# Antibody mutations at a lysine-rich surface of a DUF3553 protein

A lone tryptophan, the only one in the target sequence, sat among lysines and small polar residues at the site examined here. The target was a DUF3553 domain-containing protein from Desulfobulbales, possibly a single domain of it, and the binder was an antibody Fv.

Target sequence: MTSLLHAGENVRHNKKADWGIGKIVTVEKGGTIRVIFEGNKNVSIAKGSKYLTRIPTVSEKEGPKK

Starting heavy-chain and light-chain variable domains: VH: EVQLLESGPELVRLGASVKVSCKASGYTFTDSAMYWVKQSHGKSLEWIGYIFPVNRRTSYNQKFKGKATLTVDKSSSTAFMHLNSLTSEDSAVYYCAREILDDNLYDSLYYWGQGTSVTVSS VL: DIVMTQAAPSVPVTPGESVSISCRSSKSLLDDTGKNFLYWFLQRPGQSPQLLIYRASKRASGVPDRFSGSGSGTAFTLRISKVEAEDVGVYYCMQDFEDPDTFGGGTKLDVK

The predicted pose of the binder on its target:
Amino acid sequence: MTSLLHAGENVRHNKKADWGIGKIVTVEKGGTIRVIFEGNKNVSIAKGSKYLTRIPTVSEKEGPKK
Amino acid sequence: EVQLLESGPELVRLGASVKVSCKASGYTFTDSAMYWVKQSHGKSLEWIGYIFPVNRRTSYNQKFKGKATLTVDKSSSTAFMHLNSLTSEDSAVYYCAREILDDNLYDSLYYWGQGTSVTVSS
Amino acid sequence: DIVMTQAAPSVPVTPGESVSISCRSSKSLLDDTGKNFLYWFLQRPGQSPQLLIYRASKRASGVPDRFSGSGSGTAFTLRISKVEAEDVGVYYCMQDFEDPDTFGGGTKLDVK
């Protein structure tokens, strides 16, 4: 179900909701993920896939919704 | 001070279900993942899984998928573990534990509740 | 799953002596920033586990400096100098490098 995280994806931090939406810059081989959150907050997150949740891009046609 | 207070001992029958609670106080509930751990008599500890209260994201040890369900109630700062279809192998002490990830995002610290004894009888 | 092995199920010790407890992991716990995701817990009789050491070598708040951790990668050691009677219990190593978190089988410290 959960796919691997990749550079360029939008994420939220599972414990720092006030950091807003972040964009993944790099995913290191050892699991550290560098992210830039709103306000130009640049952080490196050890075990990044545990603490980051991808915000799905509208990748499928959602269709009109009321 | 920070506390994790688990519900009291449970004596339950084979095939029944049980729900163990873990009430958190002394910290912002949504800032920490909540872990659940099983300890059978005279045996080591096994992680059941964890839940992030902020978004309810869970991860389960494969061994406990289908057996355990983790939920939270943010308004009461309480985490729950539901165990279904109980067998004698489910008799154990169950701990909740909070993970704190400090501001530098490197140091996970674990603080444990007092444990809930679950005894499954026929 | 990462297997955590504590080869010694128990270690006898006399108060005032030092002891070392070993832990090995089936996979390196060292990440790409140089951190080891290895923890030591003490479970005293009748109590829940208590965190002693995190990141292989850092003492948790309130833990006396007679407890120290060392090691990296796949081999780790907890050293207890000048053991006191209150140090009795079972010592567990744990990794949270990858899910699921896993524990060693425990090493009981038999304080005479």

Structures and binding changes alike were computed for each variant rather than measured. Residues were numbered sequentially along each chain, not by an antibody numbering scheme. Each variant was made from the incumbent, the best design up to that point, and compared with it. The first incumbent was the starting design, which could not be placed on the target with confidence.

## CDR-H2, CDR-L3 and CDR-H3

When heavy-chain Y50P was introduced in CDR-H2, the prediction was looser binding. Neither the tyrosine nor the proline version had a reliable pose, so contacts could not explain the drop. Proline removes both the aromatic ring and a backbone hydrogen-bond donor, and either loss may have mattered at the base of this loop. The tyrosine stayed.

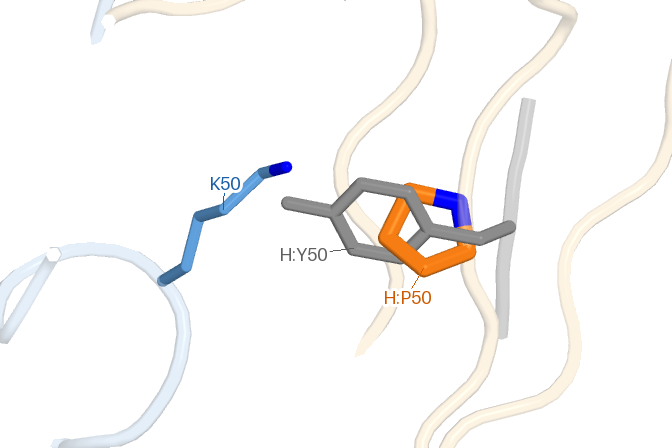
Heavy-chain Y50P is shown near target K50, with the old side chain in gray, the new one in orange and the target in blue. In every panel, a dashed line is a polar contact in that particular model; the description keeps to bonds found in a majority of the models.

On a quick pass, light-chain F97S in CDR-L3 seemed neutral for predicted binding. A large hydrophobic ring gave way to a small hydroxyl side chain, yet the antibody's placement remained uncertain. No contact could be assigned to either residue, and the mutation was not kept.

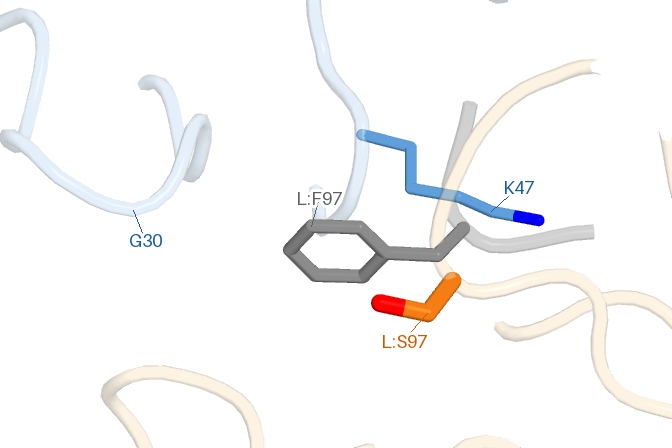
Light-chain F97S is shown with target G30 and K47.

Against the incumbent, heavy-chain L105H in CDR-H3 was predicted to be equivalent. Histidine offered a polar ring in place of a greasy branched side chain while keeping much of the bulk. The complex was no better defined after the exchange, and the starting design remained the incumbent.

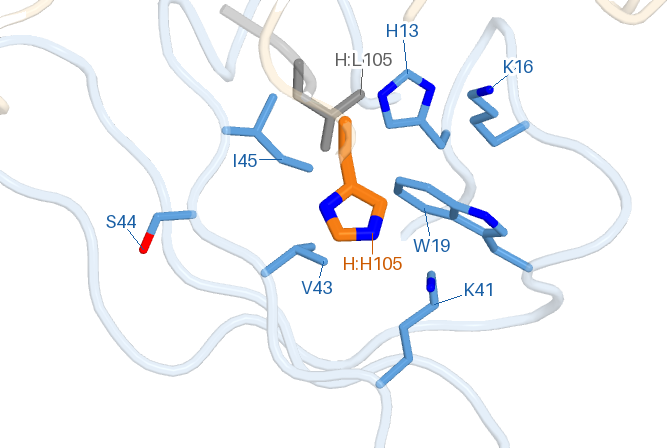
Heavy-chain L105H appears with target residues including K16, W19, V43, S44 and I45.

For the heavy-chain R57K variant in CDR-H2, the modelled interface bound no differently. Lysine preserved the positive charge but gave up the broad hydrogen-bonding group of arginine. Without a trustworthy pose on either side, the tie said little about this position's preferences, and arginine was retained.

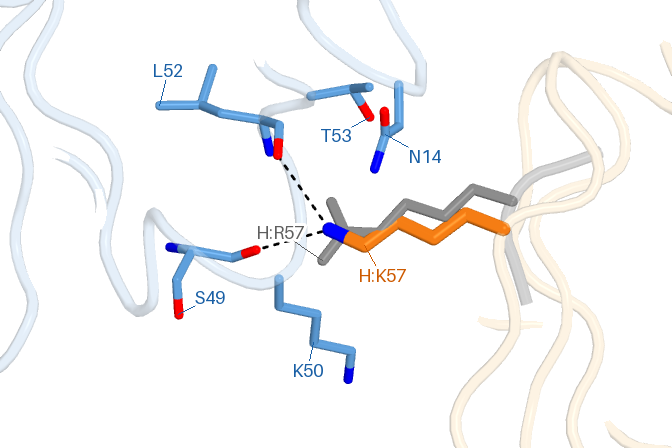
Heavy-chain R57K is drawn with target N14, S49, K50, L52 and T53.

Introducing heavy-chain L101G in CDR-H3 gave far tighter predicted binding. The antibody now settled into a well-defined position, although the glycine itself only grazed target K15. So slight a contact was unlikely to account for the gain. More plausibly, the leucine had obstructed the approach, or glycine allowed a backbone shape that let the rest of the loop fit. This variant became the incumbent.

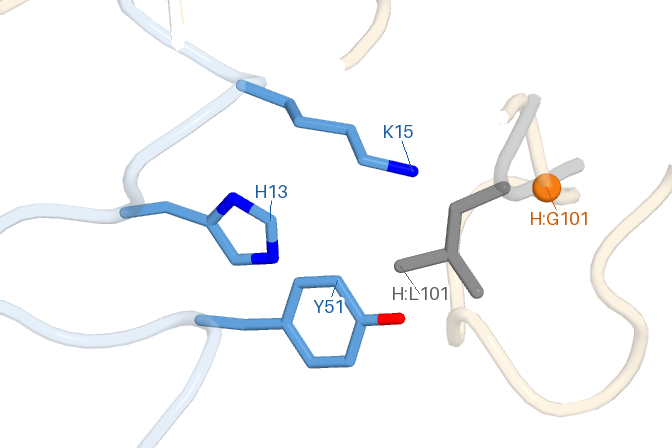
Heavy-chain L101G is shown with target H13, K15 and Y51.

## Around target K47 and K50

A quick look at heavy-chain Y35D in CDR-H1 suggested that it hurt predicted binding. The tyrosine had formed a hydrogen bond with target K50, whereas the aspartate made no consistent contact with the target. Heavy-chain E99 also lost its salt bridge with target K15 and its hydrogen bond to target Y51. An acid might seem a natural partner for lysine, but aspartate was probably too short to reach, and its charge may have disturbed the glutamate. The mutation was dropped.

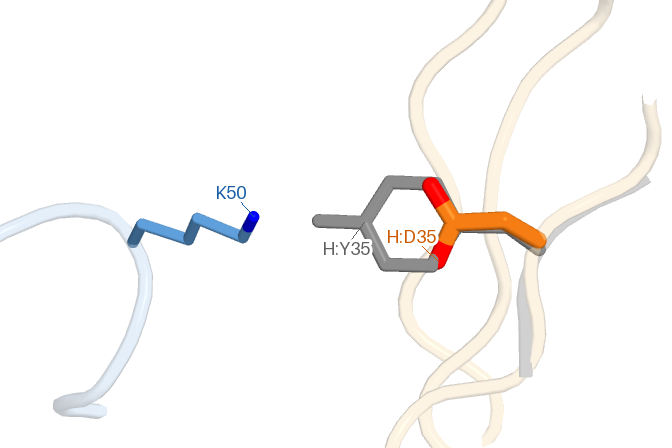
Heavy-chain Y35D is drawn with target K50.

Compared with the incumbent, light-chain D96Y in CDR-L3 was predicted to bind far more weakly. The aspartate had held target K47 through both a salt bridge and a backbone hydrogen bond. With tyrosine there, the complex no longer had a dependable pose. The likely cause was loss of the charge that paired with this lysine, perhaps compounded by a ring too large for the space. The incumbent stood.

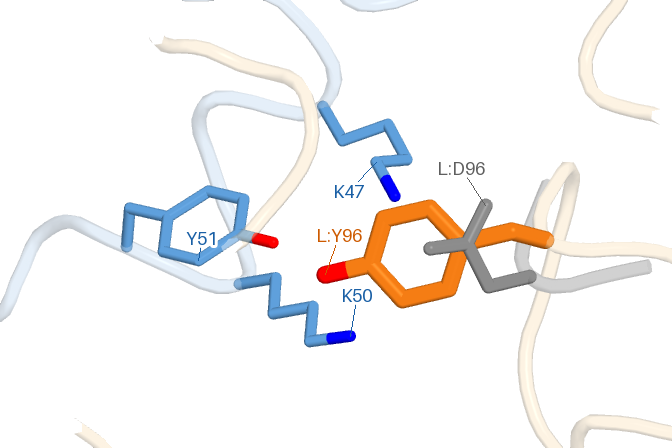
Light-chain D96Y, laid onto the earlier design's pose, is shown with target K47, K50 and Y51.

For the heavy-chain Y50E variant, the computed interface bound far worse. In the incumbent, this CDR-H2 tyrosine rested against target K50, but the glutamate version could not be placed reliably. Lysine has a long hydrocarbon stem that can lie along an aromatic ring, and a complementary charge apparently could not replace that surface. Glutamate was rejected.

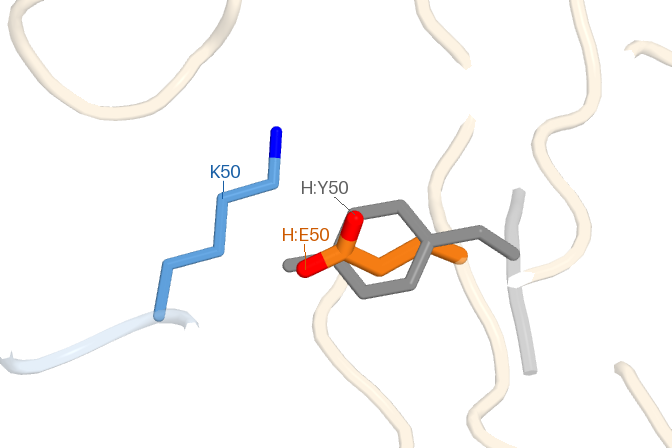
Heavy-chain Y50E appears with target K50.

With heavy-chain Y50Q introduced instead, predicted binding was again far looser. The ring's contact with target K50 was removed, and the pose became uncertain. Because glutamine is neutral, unwanted negative charge could not be the whole explanation for the glutamate result. Proline, glutamate and glutamine together pointed to a need for the tyrosine's shape, whether to meet the target or to support neighboring loops, and it was kept.

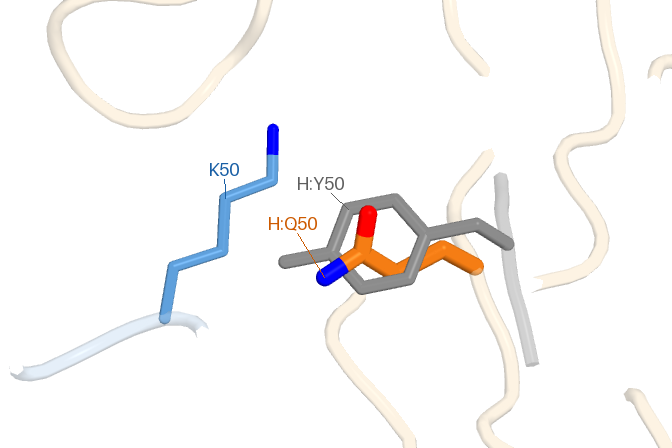
Heavy-chain Y50Q is shown with target K50.

## Around target N14 and K15

At first pass, heavy-chain S32F in CDR-H1 seemed to hurt predicted binding severely. Serine had only brushed target K15, and phenylalanine did no more, so the direct contacts did not explain the loss. The much larger side chain may have crowded the antibody's own loops. The variant was set aside.

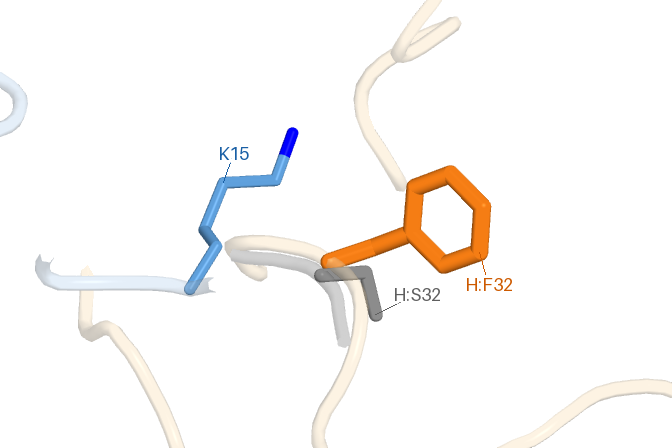
Heavy-chain S32F is drawn with target K15.

Set against the incumbent, heavy-chain V54N in CDR-H2 came out equivalent in predicted binding. Valine had lain against target N14 and K15. Asparagine instead formed a hydrogen bond to the backbone of target N14, and neighboring heavy-chain N55 gained packing against that same residue. The new interactions seemed only to offset the lost nonpolar contact, and the incumbent did not change.

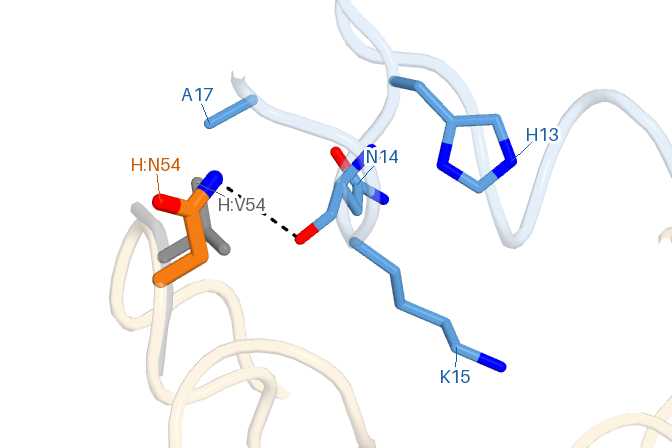
Heavy-chain V54N is shown with target H13, N14, K15 and A17.

For the heavy-chain V54L variant, the modelled interface bound better. Leucine kept the contacts with target N14 and K15 and extended to target A17, while heavy-chain N55 again settled against target N14. That neighboring contact had also appeared with asparagine, without a net gain, so the benefit more likely came from preserving and extending the nonpolar packing. The new incumbent carried heavy-chain V54L/L101G.

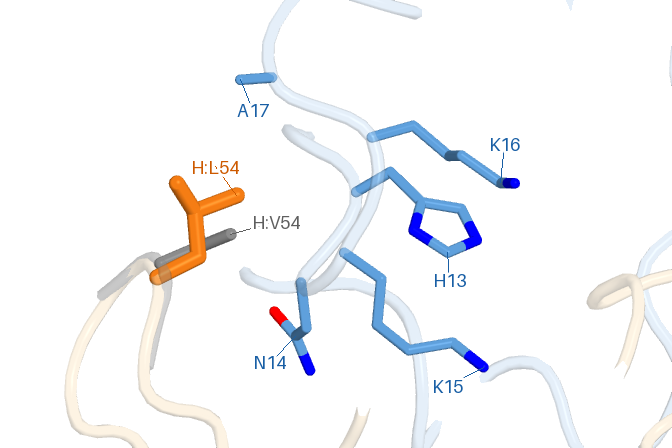
Heavy-chain V54L appears with target H13, N14, K15, K16 and A17.

When heavy-chain D31S was introduced in CDR-H1, predicted binding held steady. Both aspartate and serine made only glancing contact with target K15. The acid had not formed a salt bridge there, which probably explained why its charge was dispensable despite the nearby lysine. The mutation was not carried forward.

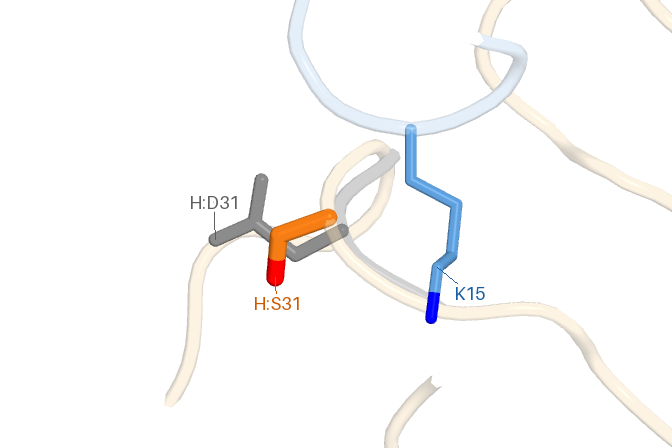
Heavy-chain D31S is drawn with target K15.

## CDR-H3 and the first loop of each chain

A quick pass on heavy-chain L105S in CDR-H3 suggested that it helped predicted binding. Leucine had made no lasting contact with the target, but serine tucked against target Y51. Along the same loop, heavy-chain D103 gained a salt bridge with target K16 and packing against the tryptophan, target W19. The smaller residue may have let the loop sit closer. Histidine, neutral here earlier, was bulkier and had been tried before the antibody had a defined pose. Serine joined the incumbent.

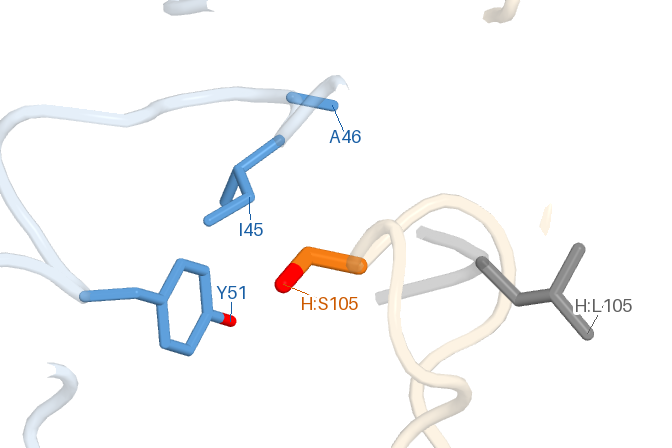
Heavy-chain L105S is shown with target I45, A46 and Y51.

Relative to the incumbent, heavy-chain E99Y in CDR-H3 was far weaker in predicted binding. The glutamate had formed a salt bridge with target K15 while both hydrogen-bonding to and resting against target Y51. The tyrosine variant had no credible placement. Tyrosine can pack and form hydrogen bonds, but it probably could not reproduce the carboxylate's charge pairing or fit the same space. Glutamate stayed.

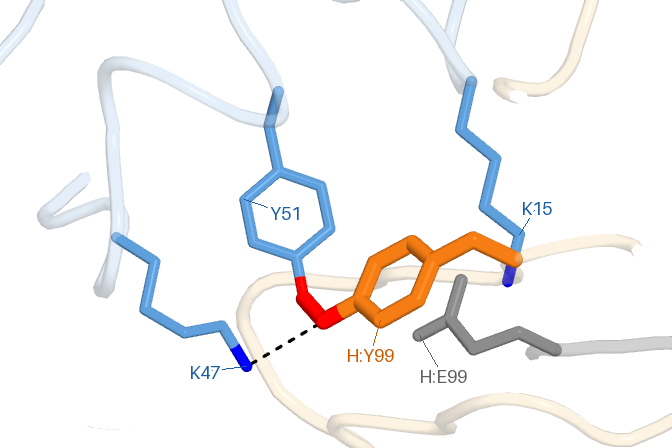
Heavy-chain E99Y appears with target K15, K47 and Y51.

For the light-chain D32N variant in CDR-L1, the computed interface bound about as well as before. Aspartate had hydrogen-bonded to the backbone of target G30 and T32 and to the threonine's side chain. Asparagine bonded to target E28 and T32 instead, and both versions lay against target G30. One polar network apparently substituted for another, suggesting that charge was not essential here. The incumbent kept its aspartate.

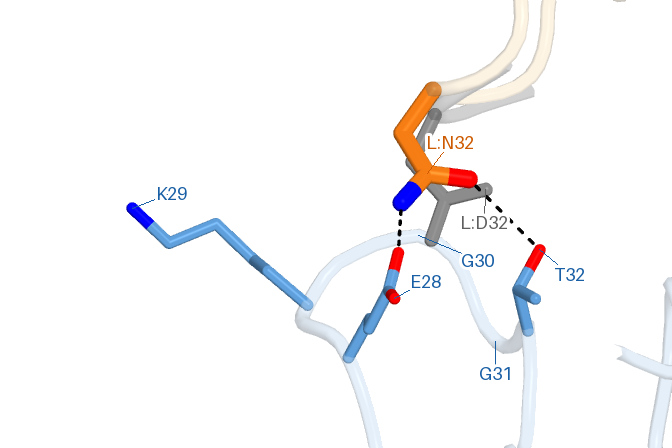
Light-chain D32N is drawn with target E28, K29, G30, G31 and T32.

Introducing heavy-chain S32G in CDR-H1 led to looser predicted binding. The marginal contact with target K15 persisted, leaving no direct explanation at the interface. With phenylalanine also unfavorable, serine may have suited the loop's own structure, being small enough to fit but less flexible than glycine. The mutation was discarded.

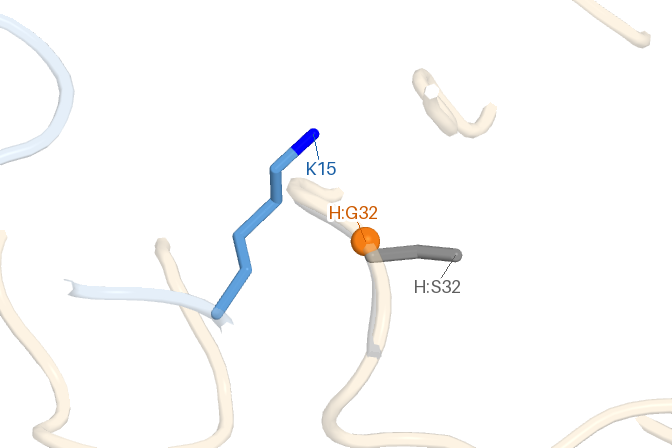
Heavy-chain S32G is shown with target K15.

## The whole interface

The best design overall carried heavy-chain V54L/L101G/L105S with an unchanged light chain. It had a confidently modelled interface and was predicted to bind far better than the start.

Final sequences: VH: EVQLLESGPELVRLGASVKVSCKASGYTFTDSAMYWVKQSHGKSLEWIGYIFPLNRRTSYNQKFKGKATLTVDKSSSTAFMHLNSLTSEDSAVYYCAREIGDDNSYDSLYYWGQGTSVTVSS VL: DIVMTQAAPSVPVTPGESVSISCRSSKSLLDDTGKNFLYWFLQRPGQSPQLLIYRASKRASGVPDRFSGSGSGTAFTLRISKVEAEDVGVYYCMQDFEDPDTFGGGTKLDVK

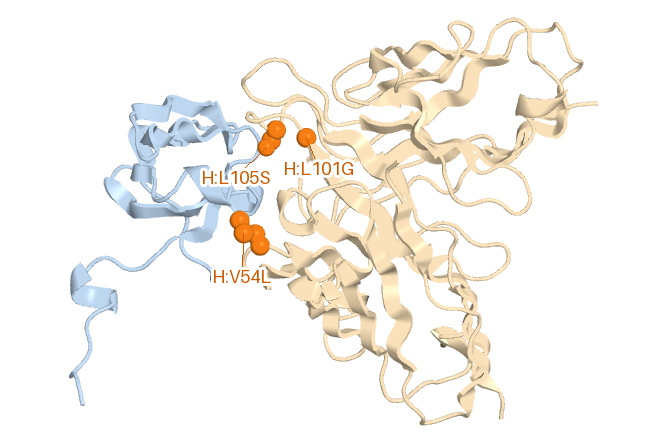
The whole final complex is shown with the target in pale blue, the binder in pale orange and the side chains that differ from the start as orange spheres.

The predictions favored a binder that met this target's lysines with well-placed acids: heavy-chain E99 for target K15, heavy-chain D103 for target K16 and light-chain D96 for target K47. They also favored tyrosines around target K50, with heavy-chain Y35 supplying a hydrogen bond and heavy-chain Y50 a packing surface. Leucine was preferred at heavy-chain position 54, where it reached target A17, while either aspartate or asparagine served at light-chain position 32.

Other modelled contacts were never tested in a well-defined complex. Heavy-chain F52 lay against target N14, K15, K50 and Y51, heavy-chain Y106 against target A46, and light-chain F37 against target K47. Hydrogen bonds linked heavy-chain N55 to target N14, heavy-chain R57 to target S49, L52 and T53, and heavy-chain N104 to the backbone of target S44 and A46.

Within CDR-H3, the predictions favored small residues over leucine, with glycine at heavy-chain position 101 and serine at 105. They disfavored putting tyrosine in place of heavy-chain E99 or light-chain D96, trading the tyrosines near target K50 for shorter polar residues, even acidic ones, and replacing heavy-chain S32 with either a bulky ring or glycine.